# Nanobody design against a poxvirus PKR inhibitor

The target is the EIF2a-like PKR inhibitor from Chordopoxvirinae.

Target sequence: MSRKSDLAFCYVFPEIDELTKGIVILKNGELYVKLIDYGLDGFIVDYWNVNQERFEKIRKKLVGKVIKVKVIRTDKVKGYIDVRKVTSI

Starting nanobody, numbered sequentially: EVQLVESGGGVVQPGGSLRLSCAASGFTVSDYTMYWYRQAAGIERELIARINSNGITLYVDSVKGRFTISRDNSENTMYLQMNSLRAEDTGLYYCAKATGKEPGSYDRIWGQGTLVTVSS

Every structure and every effect on binding described here comes from computation rather than experiment.

## 1. N52H+G104H+S105V

Q: In the binder's CDR2, Asn52 hydrogen-bonds to target Trp48 and Asn49. In CDR3, Gly104 grazes the target, while Ser105 rests on target Tyr80 and hydrogen-bonds to Asp82. What does N52H+G104H+S105V do?

A: Computed binding drops sharply, and no reliable pose emerges. The histidines may be too bulky, but there are no contacts to confirm this.

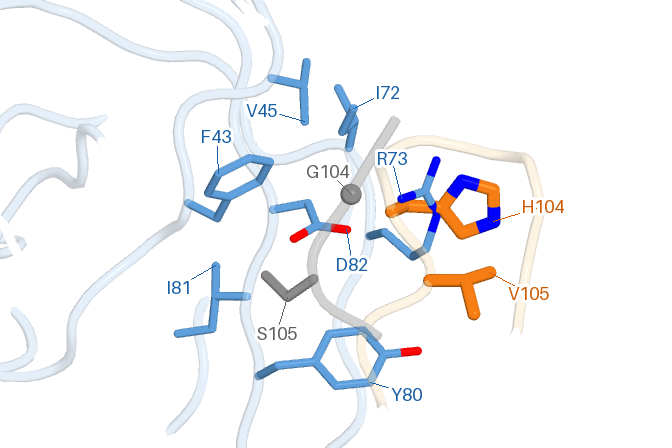
G104H+S105V overlaid on the earlier pose near target Phe43, Tyr80 and Asp82, with old side chains gray, new ones orange and target residues blue. Each close-up shows one of several predicted models, with close polar atoms joined by dashes; some don't hold up in repeat predictions, and the text doesn't count them.

## 2. N54T+P103A

Q: Binder Asn54 hydrogen-bonds to target Asn49. Pro103 lies against target Trp48, its backbone bonded to Arg73. How does N54T+P103A fare?

A: It is expected to be a weaker binder. Ala103 still meets target Trp48, but both hydrogen bonds disappear, and either loss could contribute.

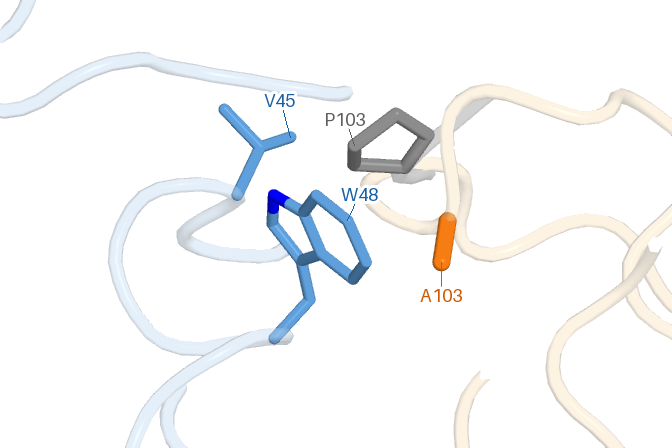
P103A beside target Val45 and Trp48.

## 3. I56L+L58Y

Q: In CDR2, Ile56 touches target Asn49, and Leu58 sits against target Gln52 and Phe55. What comes of I56L+L58Y?

A: Computed binding is essentially unchanged, and the starting sequence remains the working design. Leu56 moves to target Val50 and Asn51, while Tyr58 keeps leucine's partners and hydrogen-bonds to target Arg59. Gains and losses across the interface seem to cancel.

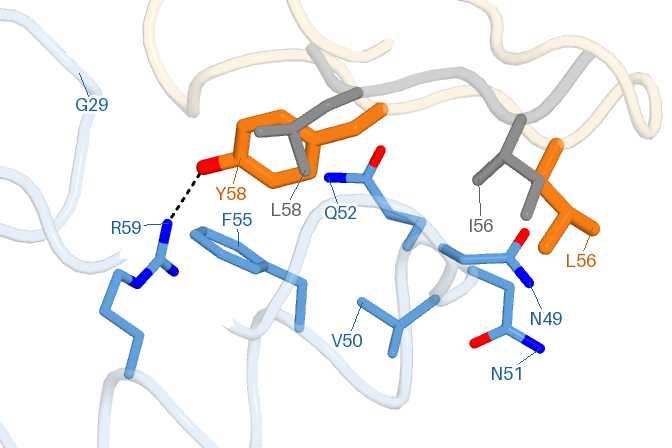
I56L+L58Y with target Asn49, Val50, Gln52, Phe55 and Arg59.

## 4. I56P+L58Y

Q: Starting again from Ile56 on target Asn49 and Leu58 on target Gln52 and Phe55, what about I56P+L58Y?

A: This is expected to be a much weaker binder. Pro56 touches target Asn49 and Val50, but binder Asn54 loses its hydrogen bond. Only position 56 differs from variant 3, which implicates proline, perhaps because its ring constrains the CDR2 backbone.

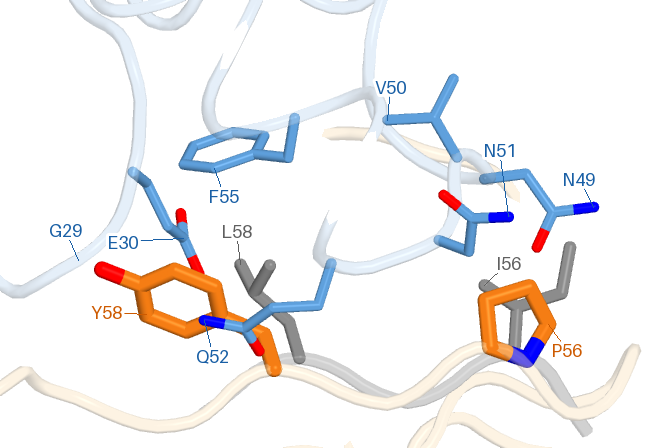
I56P+L58Y among target Gly29, Asn49, Val50, Gln52 and Phe55.

## 5. T33S+T57V+D107G

Q: Thr33 in CDR1 hydrogen-bonds to target Trp48, Thr57 skims target Gln52, and Asp107 forms a salt bridge with target Lys78. What follows T33S+T57V+D107G?

A: Computed binding goes down. Ser33 touches target Trp48 without the bond, Val57 stays peripheral, and Gly107 has no charge to offer. Binder Arg50 also loses its bridge to target Glu30, so reduced polar pairing may be responsible.

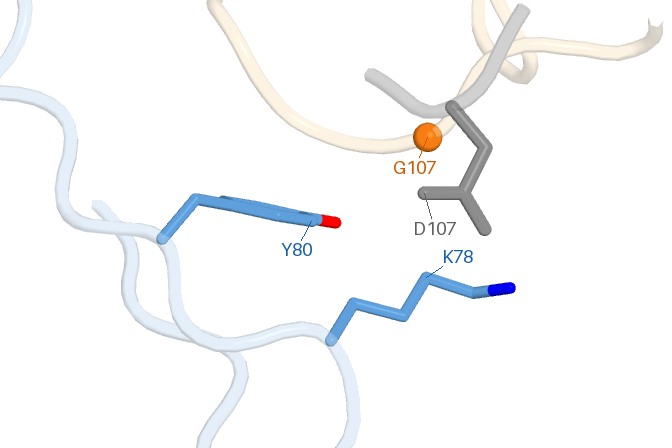
D107G near target Lys78 and Tyr80.

## 6. N54T+E102Y+S105N

Q: Binder Asn54 bonds to target Asn49, Glu102 hardly reaches target Arg73, and Ser105 engages target Tyr80 and Asp82. Where does N54T+E102Y+S105N lead?

A: The variant is expected to be a weaker binder. Thr54 keeps the bond, Tyr102 covers target Phe43, Val45 and Trp48, and Asn105 adds hydrogen bonds, though binder Thr33 loses its own. These mostly richer contacts do not explain the decline.

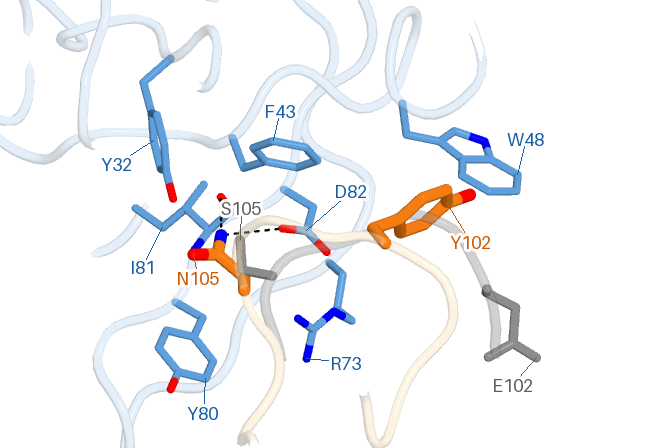
E102Y+S105N facing target Phe43, Trp48, Arg73 and Asp82.

## 7. Y59R+Y106D

Q: Binder Tyr59 leans on target Gln52 and bonds to it through the backbone. Tyr106 only brushes target Arg73 and Tyr80. What is the effect of Y59R+Y106D?

A: Computed binding goes up, and this becomes the working design. Arg59 retains the backbone bond, and the Asp106 backbone gains one to target Tyr80. Shedding a poorly engaged ring may let CDR3 settle, although either substitution could be responsible.

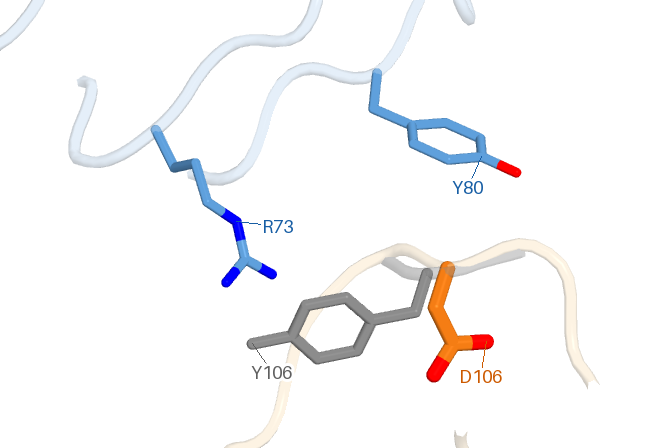
Y106D beside target Arg73 and Tyr80.

## 8. L58F+R59Y+D106V

Q: Binder Leu58 contacts target Gln52 and Phe55, while the backbones of binder Arg59 and Asp106 bond to target Gln52 and Tyr80, respectively. How does L58F+R59Y+D106V compare?

A: Computed binding falls steeply. Phe58 and Tyr59 keep the same partners, and Val106 touches target Tyr80 without the hydrogen bond. Binder Arg50 lets go of target Glu30 and Trp48, so the cost may lie partly away from the substituted sites.

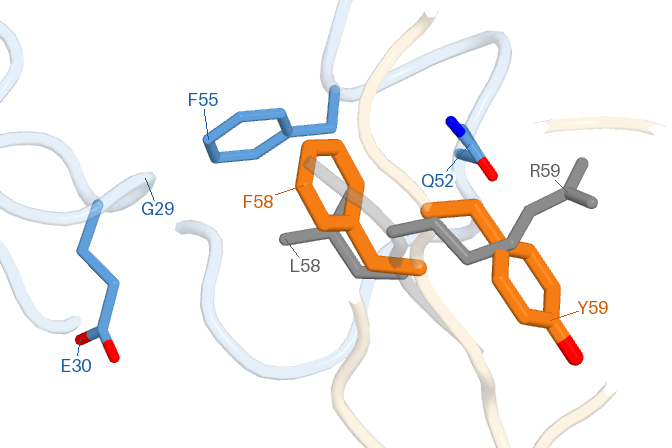
L58F+R59Y near target Glu30, Gln52 and Phe55.

## 9. T33M+S105I+D106V

Q: Binder Thr33 now only grazes target Trp48. Ser105 engages target Tyr80 and Asp82, and Asp106 bonds to that same tyrosine. What happens with T33M+S105I+D106V?

A: The result is expected to be a stronger binder, and all three substitutions carry forward. Met33 lies on target Trp48, and Ile105 on target Phe43 and Tyr80. Val106 nestles among target Arg73, Thr74, Tyr80, Ile81 and Asp82, and both CDR3 residues bond to that aspartate through their backbones.

Branched hydrophobic side chains plausibly suit these strands by covering aromatic surface while the backbone satisfies the polar partner. Val106 reaches much less of the target in variant 8, suggesting that its fit depends on the surrounding residues.

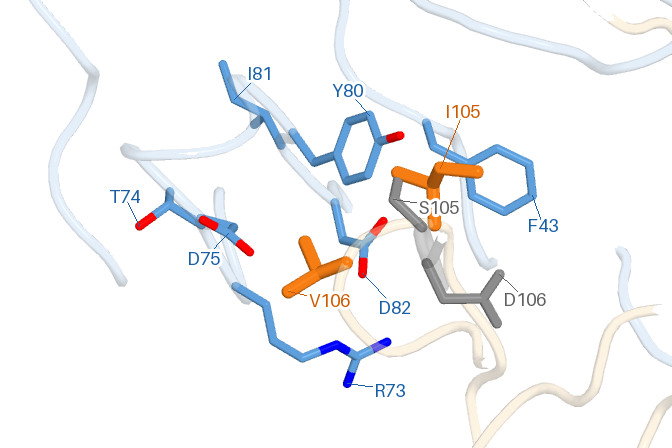
S105I+D106V against target Phe43, Arg73, Tyr80 and Asp82.

## 10. I105K+V106A

Q: With binder Ile105 on target Phe43 and Tyr80, and Val106 spanning the strands around target Thr74 and Ile81, what does I105K+V106A bring?

A: Computed binding goes down. Lys105 keeps isoleucine's contacts and adds a salt bridge to target Glu30, but Ala106 no longer packs against target Tyr80, Ile81 or Asp82. The new charge pair apparently cannot repay the lost packing.

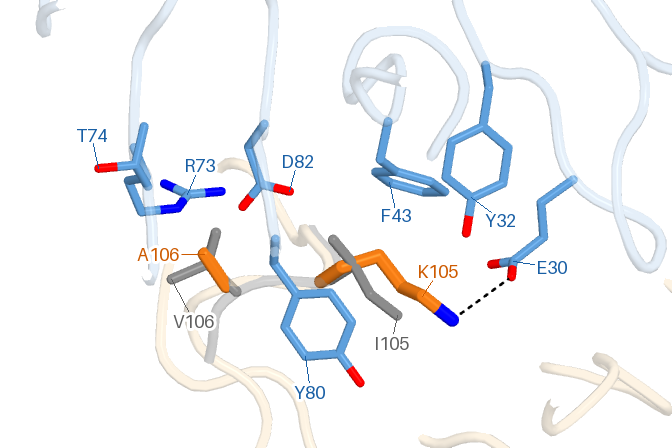
I105K+V106A with target Glu30, Phe43, Thr74 and Tyr80.

## 11. N54D+L58F+R59K

Q: In CDR2, Asn54 bonds to target Asn49, Leu58 touches target Phe55, and the binder's Arg59 backbone bonds to target Gln52. What results from N54D+L58F+R59K?

A: Computed binding rises, making this the working design. Asp54 has no lasting contact, Phe58 covers target Gln52 and Phe55, and Lys59 preserves the backbone bond. Framework Glu44 gains a salt bridge to target Lys27. An aromatic ring may suit the target helix, but Phe58 also appears in variant 8 and cannot take sole credit.

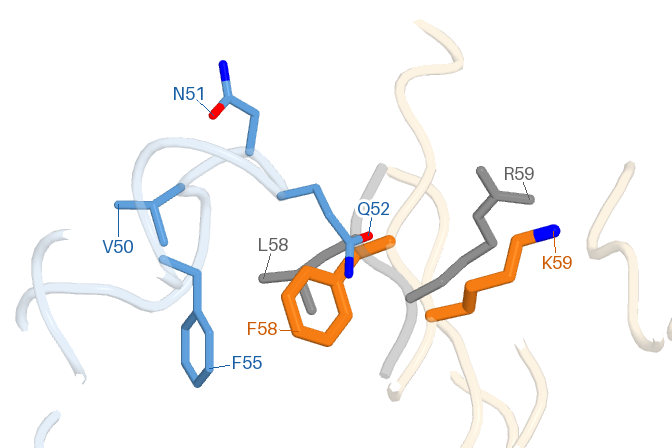
L58F+R59K alongside target Gln52 and Phe55.

## 12. M33T+F58L+V106Y

Q: Binder Met33 rests on target Trp48 and Asn49, Phe58 on the target helix, and Val106 across the target strands. How does M33T+F58L+V106Y turn out?

A: A much weaker binder is expected. Thr33 and Leu58 still make contact, but Tyr106 packs only against target Arg73, the pose shifts, and framework links to target Lys27 and Glu30 break. Tyrosine is probably too large for valine's niche.

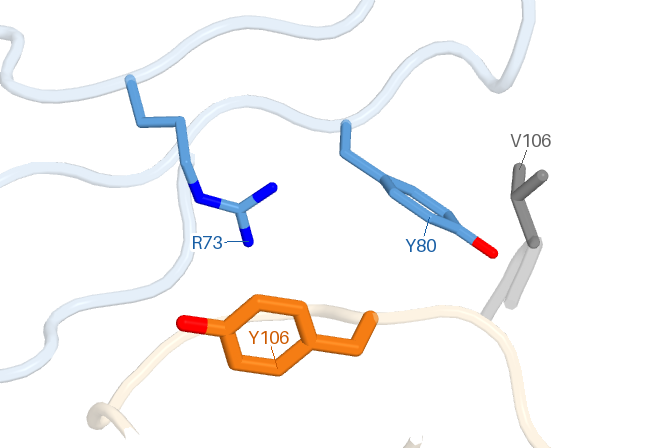
V106Y near target Arg73 and Tyr80, with the old binder overlaid on the new pose.

## 13. F58N+G104N+R108K

Q: Binder Phe58 covers target Gln52 and Phe55, Gly104 lightly touches the surface around target Phe43, and Arg108 pairs with target Glu30. What about F58N+G104N+R108K?

A: Computed binding goes far down. Asn58 scarcely reaches the helix, Asn104 gains nothing firm, and Lys108 loses the salt bridge despite keeping the charge. Lost ring packing and lysine's shorter reach may both matter.

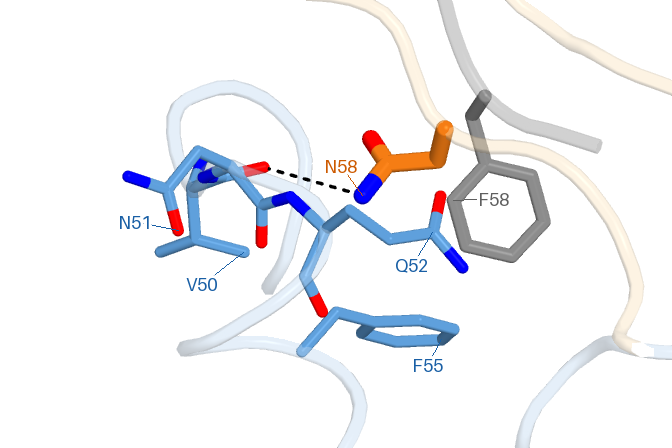
F58N beside target Val50, Asn51, Gln52 and Phe55.

## 14. F58L+K59N+V106A

Q: Binder Phe58 and Lys59 meet the helix at target Gln52, while Val106 sits between target Arg73, Thr74, Tyr80, Ile81 and Asp82. What does F58L+K59N+V106A do?

A: It is expected to be a far weaker binder. Leu58 and Asn59 preserve the helix contacts, but Ala106 packs only against target Arg73 and Tyr80. As in variant 10, alanine looks too small, though neither variant isolates it.

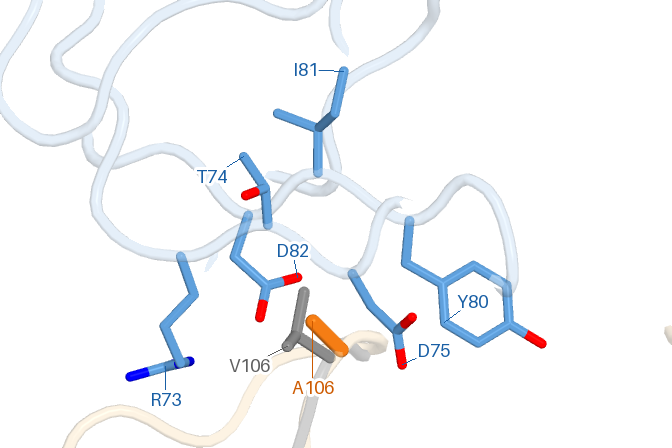
V106A among target Arg73, Thr74, Tyr80 and Ile81.

## 15. P103L+I105P

Q: In CDR3, Pro103 lies on target Trp48. Ile105 covers target Phe43 and Tyr80, its backbone bonded to Asp82. What follows P103L+I105P?

A: Computed binding drops heavily. Leu103 moves to target Arg73, Pro105 keeps only target Phe43, and binder positions 105 and 106 both lose their bonds to target Asp82. Proline has no backbone NH to donate, a likely part of the cost.

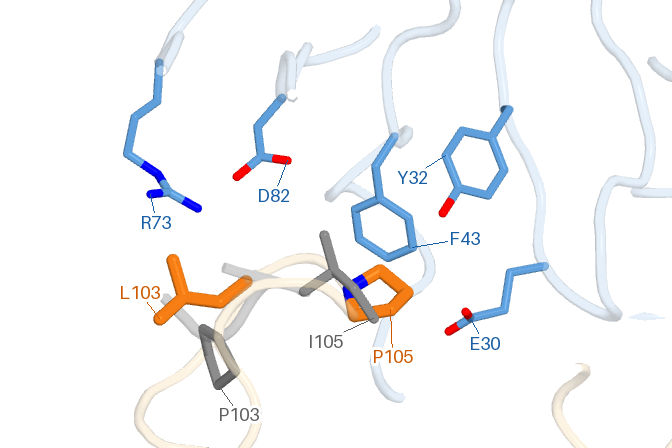
P103L+I105P near target Phe43, Arg73 and Asp82, with the old binder overlaid on the new pose.

## 16. N52D+P103L

Q: Binder Asn52 hydrogen-bonds to target Asn49, next to where Pro103 meets target Trp48. How does N52D+P103L fare?

A: A much weaker binder is expected, with no dependable pose. Replacing Pro103 again accompanies a decline, perhaps because it shapes CDR3, but the new charge at 52 could also contribute.

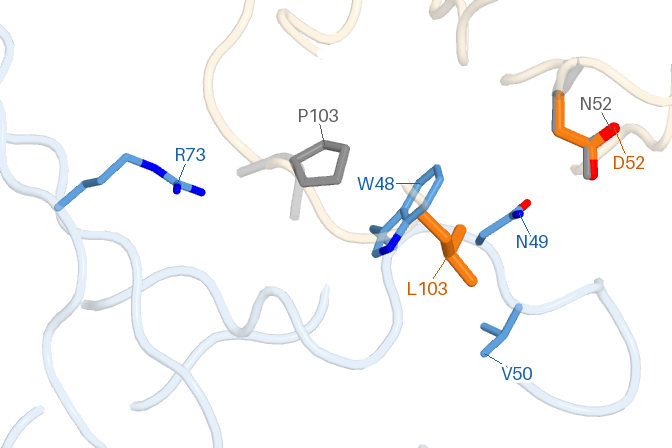
N52D+P103L overlaid on the earlier pose near target Trp48, Asn49 and Arg73.

## 17. K59Y+I105P+V106L

Q: The binder's Lys59 backbone bonds to target Gln52, and those of Ile105 and Val106 bond to target Asp82. What comes of K59Y+I105P+V106L?

A: Computed binding goes down sharply. Tyr59 keeps its bond, and Pro105 and Leu106 still lie against the strands, but neither bonds to target Asp82. Hydrophobic contact alone seems insufficient here.

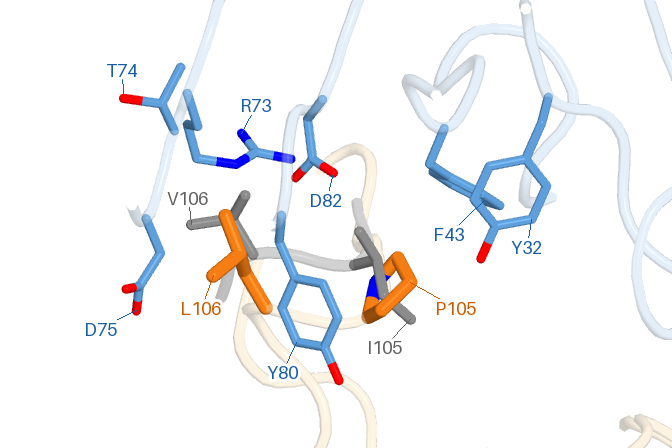
I105P+V106L with target Phe43, Thr74, Tyr80 and Asp82.

## 18. R50A+P103S

Q: Binder Arg50 hydrogen-bonds to the backbone of target Trp48 and Val50, and Pro103 rests on that tryptophan. Where does R50A+P103S lead?

A: The variant is expected to be a far weaker binder and cannot be placed with confidence. Alanine cannot supply arginine's side-chain bonds, and serine may loosen CDR3, though their effects cannot be separated.

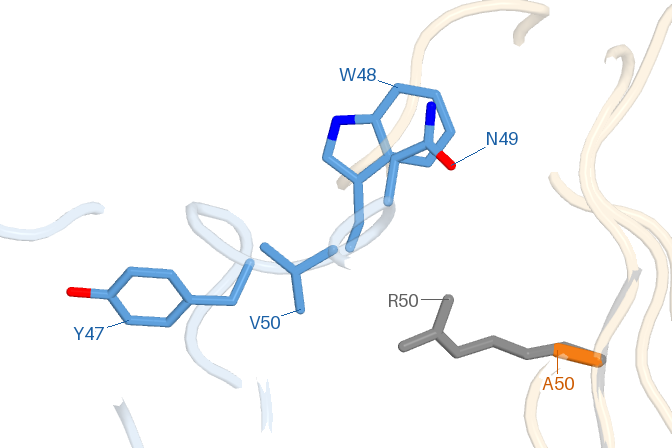
R50A overlaid on the earlier pose beside target Tyr47, Trp48, Asn49 and Val50.

## 19. M33T+T99E+I105P

Q: Binder Met33 touches target Trp48 and Asn49, Thr99 has no consistent partner, and Ile105 engages target Phe43, Tyr80 and Asp82. What happens with M33T+T99E+I105P?

A: Computed binding falls a long way, leaving no trustworthy pose. Pro105 is a reasonable suspect given variants 15 and 17, but the other substitutions may share the blame.

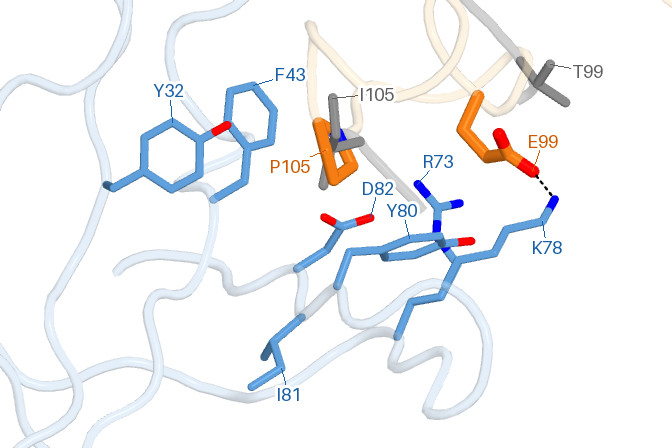
T99E+I105P with target Phe43, Lys78, Tyr80 and Asp82.

## What the target asks of a binder

The best design overall is variant 11, which differs from the start by T33M+N54D+L58F+Y59K+S105I+Y106V. It is expected to be a much stronger binder than the starting nanobody, and its interface is predicted with confidence.

Final sequence: EVQLVESGGGVVQPGGSLRLSCAASGFTVSDYMMYWYRQAAGIERELIARINSDGITFKVDSVKGRFTISRDNSENTMYLQMNSLRAEDTGLYYCAKATGKEPGIVDRIWGQGTLVTVSS

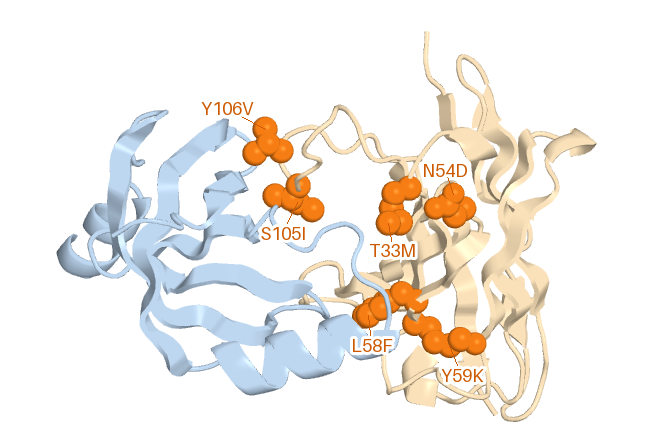
The whole final complex, with the target pale blue, the binder pale orange and side chains that differ from the start as orange spheres.

Because the substitutions come in groups, preferences at single positions are inferences. In CDR3, the predictions favor branched hydrophobic residues, Ile105 and Val106, over the target strands around Phe43, Arg73 and Tyr80, with their backbones free to bond to target Asp82. They also favor keeping binder Pro103 and Gly104, and Arg108 opposite target Glu30.

At the target loop around Trp48 and Asn49, the favored arrangement combines packing from binder Met33 and Pro103 with hydrogen bonds from binder Arg50 and Asn52. The target helix at Gln52 and Phe55 appears to suit a large hydrophobic or aromatic residue at binder position 58. Position 59 bonds through its backbone, with arginine or lysine present in every improved design. Framework Tyr37 and Glu44 through Leu47 complete the interface at target Lys27, Asn28 and Glu30.

The predictions disfavor variants with proline at binder position 56 or 105, a small polar residue at 58, or alanine or tyrosine in place of Val106. Above all, they favor close CDR3 packing that leaves the backbone hydrogen bonds intact.